Side-chain replacements in an antibody Fv against a DUF2087 protein

The target was a DUF2087 domain-containing protein from Pseudonocardiaceae.

Target sequence: MLPEYDKVVRTFIQDGHLVRFPARRGRRRLLLELIASSFEPGRRFPEREVNVVLRAWCAGGQADYVTLRRYLVDEGLLSREHGEYWRTGGWVPVTP

Starting Fv, numbered sequentially along each chain: VH: EVQLVQSGAEVKKPGSSVKVSCKASGGFSVFSVISWVRQAPGQGLEWMGGIIPVLRKANYAQKFQGRVTITADESTSTAYMELSSLRSEDTAVYYCARLDRRYGYNLDSWGQGTLVTVSS VL: NFMLTQPHSVSESPGKTVTISCTRSSGNIESSFVYWYQQRPGSAPTTVIYRNDQRASGVPDRFSGSIDSSSNSASLTISGLKTEDEADYYCQSTEISTPSLVFGGGTKLTVL

The two are predicted to dock like this:
Amino acid sequence: MLPEYDKVVRTFIQDGHLVRFPARRGRRRLLLELIASSFEPGRRFPEREVNVVLRAWCAGGQADYVTLRRYLVDEGLLSREHGEYWRTGGWVPVTP
Amino acid sequence: EVQLVQSGAEVKKPGSSVKVSCKASGGFSVFSVISWVRQAPGQGLEWMGGIIPVLRKANYAQKFQGRVTITADESTSTAYMELSSLRSEDTAVYYCARLDRRYGYNLDSWGQGTLVTVSS
Amino acid sequence: NFMLTQPHSVSESPGKTVTISCTRSSGNIESSFVYWYQQRPGSAPTTVIYRNDQRASGVPDRFSGSIDSSSNSASLTISGLKTEDEADYYCQSTEISTPSLVFGGGTKLTVL
């Protein structure tokens, strides 16, 4: 695992939950990329389903799932249109 | 190119527990998910639960909630599945299998399977 | 929470075509991707189709996958059947997020 991801995980994720947001934008971006991987590329999600996933990430901590969702959209890791969300890039690896 | 090597077959009595190990050559990434899937003799595949090992974040199938515990040890690149209160119906081959969230949500590597036999 | 239903068994002669269905009980089949696995006796499953219709590496062109929204189902089609295609086949999809997976009950393909 890359050292920077390991540092972010150790600091901001406790028992599988996001405990707070990193203040530094660079560290926050790494964390948001990790969380965005909870959404399969090429699939569309209604906001209700997005919230279920993000509430699970935020359970038991100080992080607010609505703020988490806003960050994911603001950073371009999720896109949204007409109440549906998808992982930005629609990226699908070409190898098995 | 991840290889998953599981612990050996076990024979257990009803009411006891079993803990099966699954070692990933090459380790875990933050995107790795290890699932546990069992298959009783002559039956289909049954998803039991899974874990994101780096995060120690586990989910379980409702059927097994309360009886199964899935854990991971990052330092040894090993995931574990423990099933308690064993019954004869739990006799099955237990597989660990991996997906990588970057590439897709299919299980792209499978362990060799561990036969657990529950008999009185 | 949804289930994937497959026929228990199908059989057909070499050179012919079979289709194995995978019907989703609730919600739309298009809401998540469907993956297909082949399992030979004594072996772990292997992926043959991913993301509805993409063949895994090394899988022959005679294997194909499709989605039918009107029947709320996915299908695995094997044309030009060969005796080595005799195996169990499973469809799989995902609930809201990983690691929650849903498997179909499996279909035994016999090539007579």

Every structure, gain, loss and neutral effect described here was computed rather than measured.

Variant 1 combined VH R101L, VH R102V and VL S31Y. In CDR-H3, VH R101 had hydrogen-bonded to target S37 and VH R102 had rested against target W91, while the backbone of VL S31 in CDR-L1 had bonded to target R43. With these replacements, binding was predicted to be far poorer. The Fv could not be placed reliably on the target. Leucine cannot form arginine's side-chain hydrogen bonds, which may have contributed, but no replacement was tested alone. The starting design remained the running best.

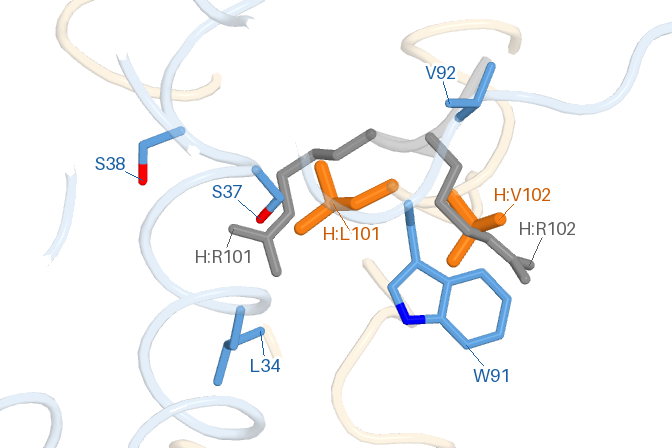
VH R101L and R102V near target S37, S38 and W91, with old side chains in gray, new ones in orange and target residues in blue. Here and below, any dashes link polar atoms that lie close in one sampled model; the description keeps to bonds found in a majority of the models.

Variant 2 paired VH L55T with VL S32Y. VH L55 in CDR-H2 had sat on a hydrophobic patch of target V9, I13, L34 and W57, and VL S32 had touched target R43. Predicted affinity was roughly maintained. The threonine reached only I13 and W57, and the tyrosine stayed against R43. Threonine's methyl group may have preserved enough packing, or the two effects may have cancelled. Neither replacement was kept.

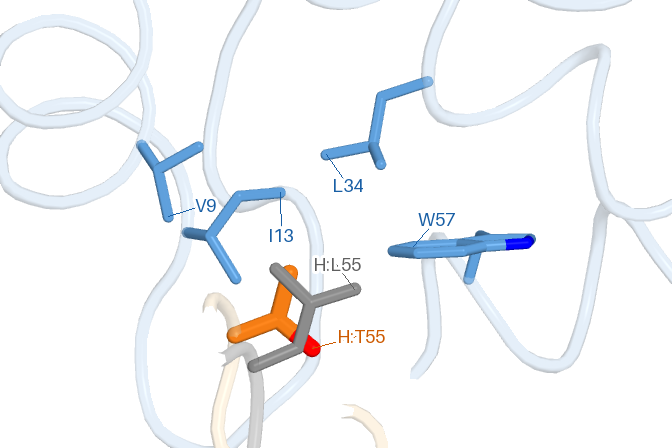
VH L55T beside target V9, I13, L34 and W57.

Variant 3 carried VH R102M, VL N28D and VL T94I. VH R102 had lain against target W91, VL N28 had made no consistent contact, and VL T94 had grazed target E40 and R43. Following these replacements, the modelled complex showed improved binding. The methionine brushed target P41, R87, V92 and P93, the aspartate found no lasting partner, and the isoleucine grazed E40. Elsewhere, VH F31 gained contact with target L34, and VL I96 with target F45. A flexible, uncharged residue at VH 102 may have let the Fv settle better, though this comparison could not apportion the credit. All three replacements entered the running best.

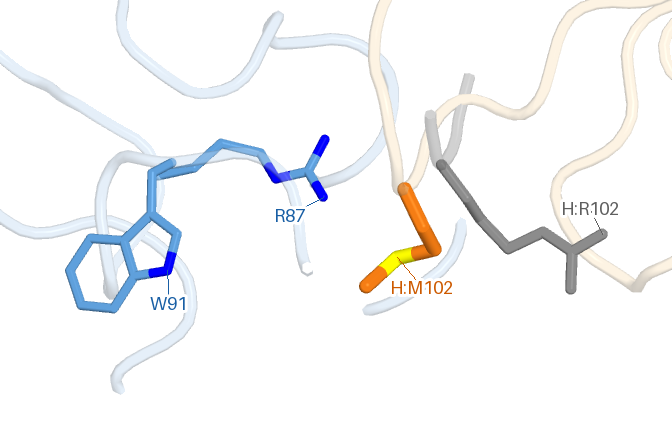
VH R102M with target R87 and W91.

Variant 4 introduced VH Y103R in CDR-H3, where the tyrosine had leaned on target V92. This Fv was predicted to outperform the running best. The arginine only skimmed target P93 and V94, and framework residue VH E74 came close to the similarly charged target D6. These contacts did not explain the gain. The replacement was carried forward.

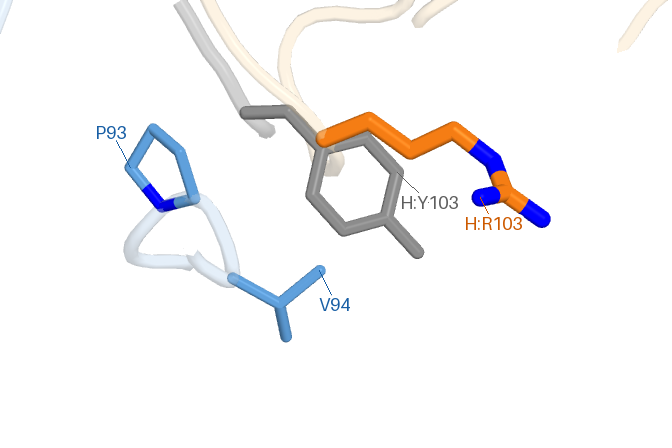
VH Y103R near target P93 and V94, with the previous Fv laid onto the new pose.

Variant 5 combined VH F31V, VH Y105I and VL S32K. VH F31 in CDR-H1 had contacted target Y5, L34, S37 and W91. VH Y105 had hydrogen-bonded to the backbone of target S37 and lain along E40, P41 and P93, and VL S32 had touched target R43. With all three replaced, binding was expected to be much poorer, and no dependable pose emerged. Removing two aromatic rings and placing a lysine beside a target arginine were both plausible causes. The running best was unchanged.

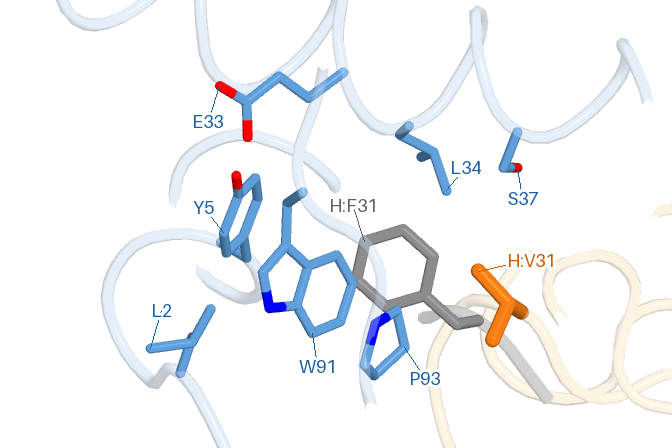
VH F31V among target residues including Y5, L34, S37 and W91.

Variant 6 made the single reversal VH M102R, at a methionine that packed against target W91 in the running best. Computed affinity worsened sharply. There was no trustworthy pose to inspect, but the result suggested that methionine mattered in its own right, perhaps because a charge was poorly accommodated there. VH M102 stayed.

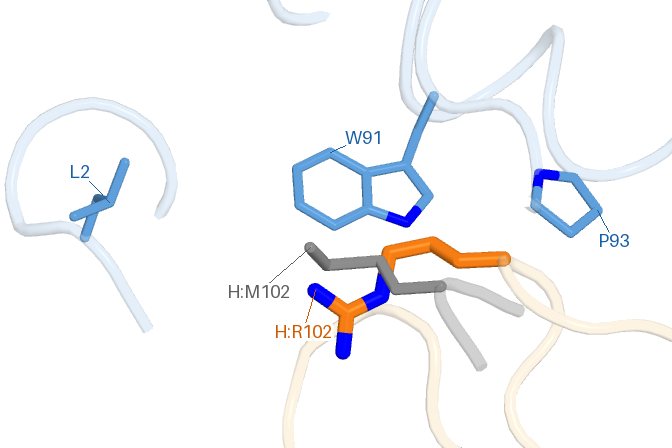
VH M102R with target L2, W91 and P93.

Variant 7 introduced VH I52T in CDR-H2, where the isoleucine had lightly touched target W57. After this replacement, the complex showed impaired binding in the prediction. The threonine made no consistent contact, and the Fv adopted a different pose. The larger nonpolar side chain may have helped orient the loop despite its light contact, and it was retained.

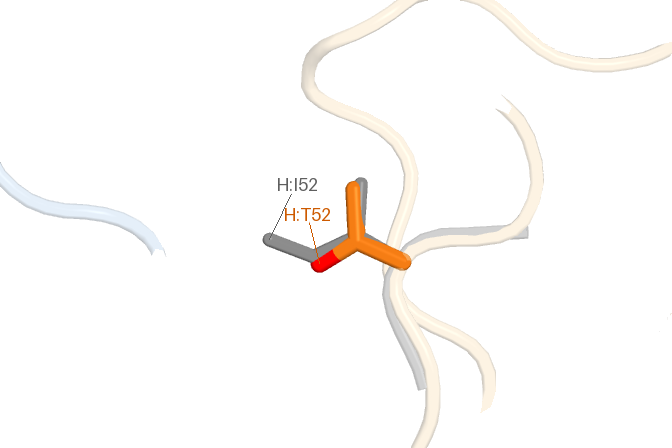
VH I52T, with the previous Fv laid onto the new pose and no target residue close enough to draw.

Variant 8 carried VL S32G, at the serine that had rested on target R43. This Fv was predicted to fall far short of the running best, and its position on the target was uncertain. Since tyrosine had been tolerated here in variant 2, the likely problem was the lack of any side chain, or the flexibility that glycine gives a loop. The serine was kept.

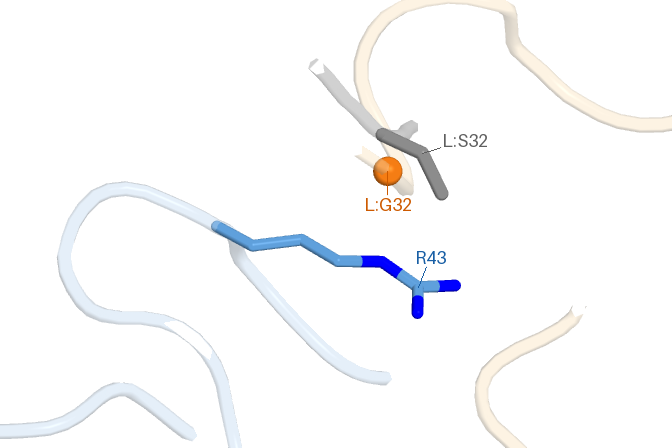
VL S32G beside target R43, with the variant laid onto the earlier design's pose.

Variant 9 paired VH L55I with the reversal VH R103Y. VH L55 had covered target V9, I13, L34 and W57 and formed a backbone-to-backbone hydrogen bond with target G16, while VH R103 had skimmed target P93 and V94. With both replacements made, binding was predicted to be better. The isoleucine gave up V9 but kept the other contacts, including the G16 bond, and the tyrosine had no steady partner. This Fv differed from variant 3 only at VH 55, which suggested that isoleucine's branching near the backbone suited the patch better than leucine's shape. It became the running best.

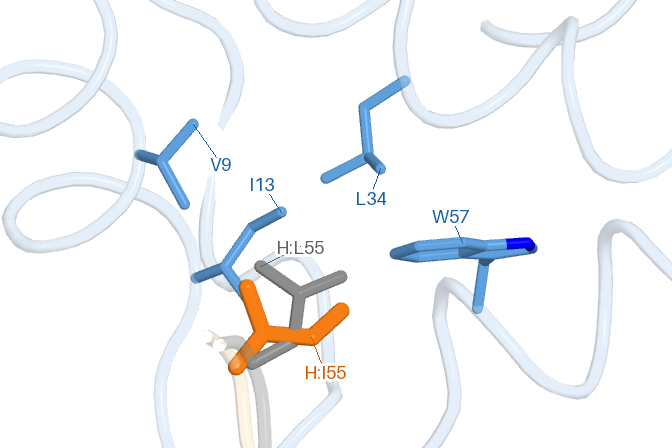
VH L55I beside target V9, I13, L34 and W57.

Variant 10 introduced VL S97F and VL T98G in CDR-L3. The serine had grazed target V53, and the threonine had made no lasting contact. Predicted affinity worsened. The phenylalanine packed against target E49 and V52, while the glycine stayed unengaged. A looser loop, or the cost of covering a carboxylate with a nonpolar ring, may have outweighed the added packing. Both replacements were dropped.

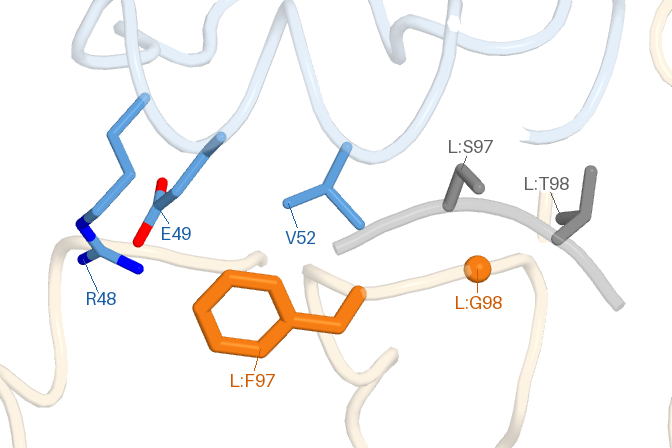
VL S97F and T98G near target R48, E49 and V52, with the previous Fv laid onto the new pose.

Variant 11 combined VH R56V and VH K57F in CDR-H2. The arginine had brushed target D15 and G16, and the lysine had lain against target G16 and W57. Following these replacements, modelled binding was severely impaired. The valine kept the same light contacts, but the phenylalanine lost W57. That loss, along with the removal of two positive charges near the acidic D15, may have been responsible. Neither replacement was adopted.

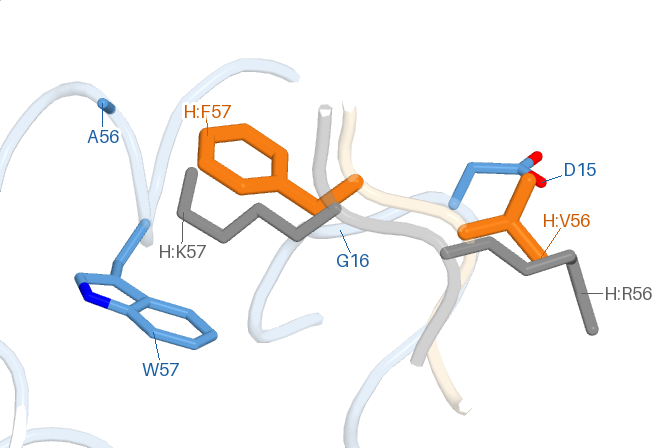
VH K57F and R56V with target D15, G16, A56 and W57.

Variant 12 applied VH M102R to the updated running best, in which the methionine contacted target W91 and V92. The resulting Fv was predicted to underperform it by a wide margin. The arginine kept W91 but not V92. VH F31 lost target L34 and V92, and VH I55 lost its backbone bond to target G16. New contacts of VH I55 with target V9, VH R101 with target S38 and VH Y103 with target P93 did not compensate. A charge on this nonpolar surface seemed to unsettle the neighbouring loops, and the methionine again stayed.

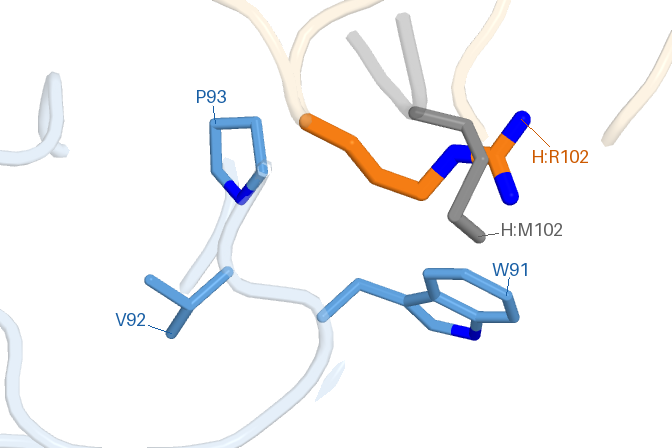
VH M102R with target W91, V92 and P93.

Variant 13 introduced VH F31Q, where the ring had nestled among target L34, S37, W91 and V92. With glutamine there, binding was expected to be far poorer. No reliable pose was found, but a polar amide was probably a poor substitute in such hydrophobic surroundings. The running best stood.

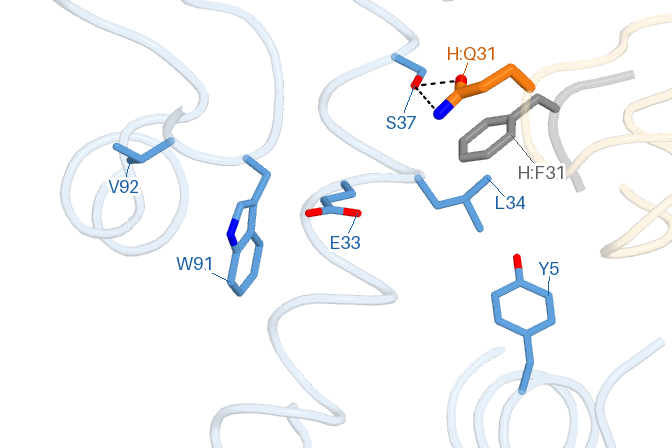
VH F31Q among target Y5, E33, L34, S37, W91 and V92.

Variant 14 carried VH F31I, replacing the same ring against target L34, S37, W91 and V92. Computed affinity fell steeply. The isoleucine reached only W91. Together with the glutamine result, this suggested that the site needed the reach and flat face of a ring as well as nonpolar character. VH F31 was retained.

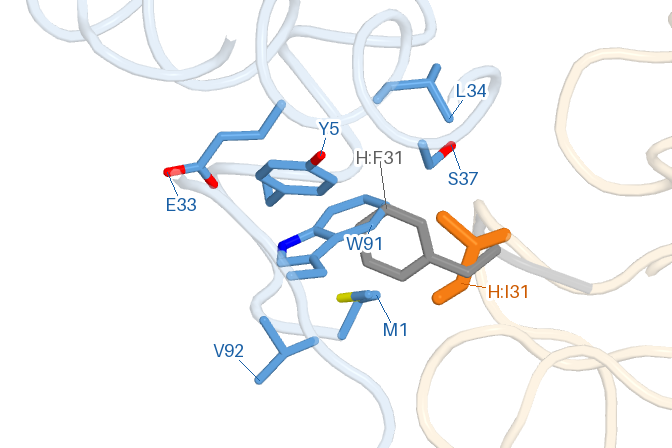
VH F31I among target residues including L34, S37, W91 and V92.

Variant 15 combined VH I52S, VH I55L and VL S100Y. VH I52 had pressed on target W57, VH I55 had contacted target I13, L34 and W57 and bonded to G16, and VL S100 had lacked a steady partner. After these replacements, the predicted complex showed greatly impaired binding. The new serine and tyrosine made no consistent contact, and the leucine only grazed target V9 and I13. The pose shifted: VH V30 gained target V9, but VH F31 lost target V92, VH K57 lost target W57, and VH R101 lost its hydrogen bond to target S37. As in variant 7, a small polar residue at VH 52 may have let the Fv slip, though its share could not be separated. None of the three was kept.

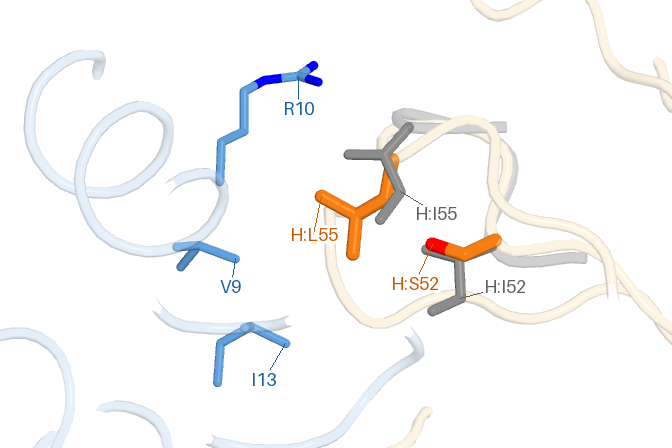
VH I55L and I52S near target V9, R10 and I13, with the previous Fv laid onto the new pose.

The best design overall was variant 9, which differed from the start by VH L55I, VH R102M, VL N28D and VL T94I. It was predicted to bind far better than the start, with moderate confidence in the modelled interface.

Final sequence: VH: EVQLVQSGAEVKKPGSSVKVSCKASGGFSVFSVISWVRQAPGQGLEWMGGIIPVIRKANYAQKFQGRVTITADESTSTAYMELSSLRSEDTAVYYCARLDRMYGYNLDSWGQGTLVTVSS VL: NFMLTQPHSVSESPGKTVTISCTRSSGDIESSFVYWYQQRPGSAPTTVIYRNDQRASGVPDRFSGSIDSSSNSASLTISGLKTEDEADYYCQSIEISTPSLVFGGGTKLTVL

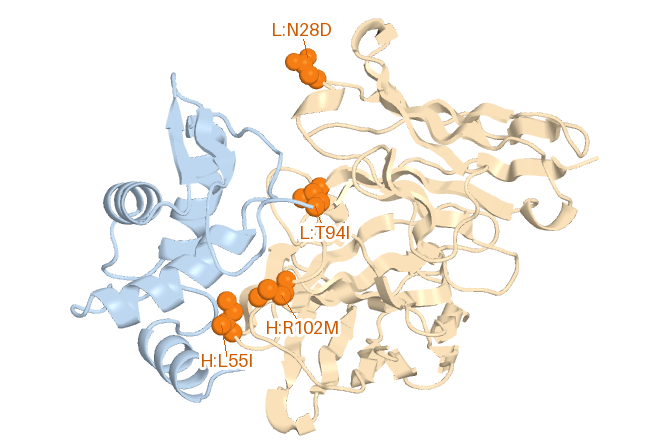
The whole final complex, with the target in pale blue, the Fv in pale orange and the side chains that differ from the start as orange spheres.

Against this target, the predictions favored closely fitting nonpolar side chains on VH: phenylalanine at 31 against target L34, W91 and V92, methionine at 102 against W91 and V92, and isoleucines at 52 and 55 on the patch around W57. Polar contacts bordered this core. VH R101 and Y105 hydrogen-bonded to target S37, VL Y35 and R51 engaged target E40, VL S31 and S32 met target R43, and the basic VH R56 and K57 lay by the target loop at D15 and G16. Keeping these was the safer choice, although most were replaced only in groups or not at all. The predictions disfavored arginine at VH 102, the non-aromatic residues tried at VH 31, small polar residues at VH 52 and glycine at VL 32. Added contact alone, as in CDR-L3, did not ensure better predicted binding.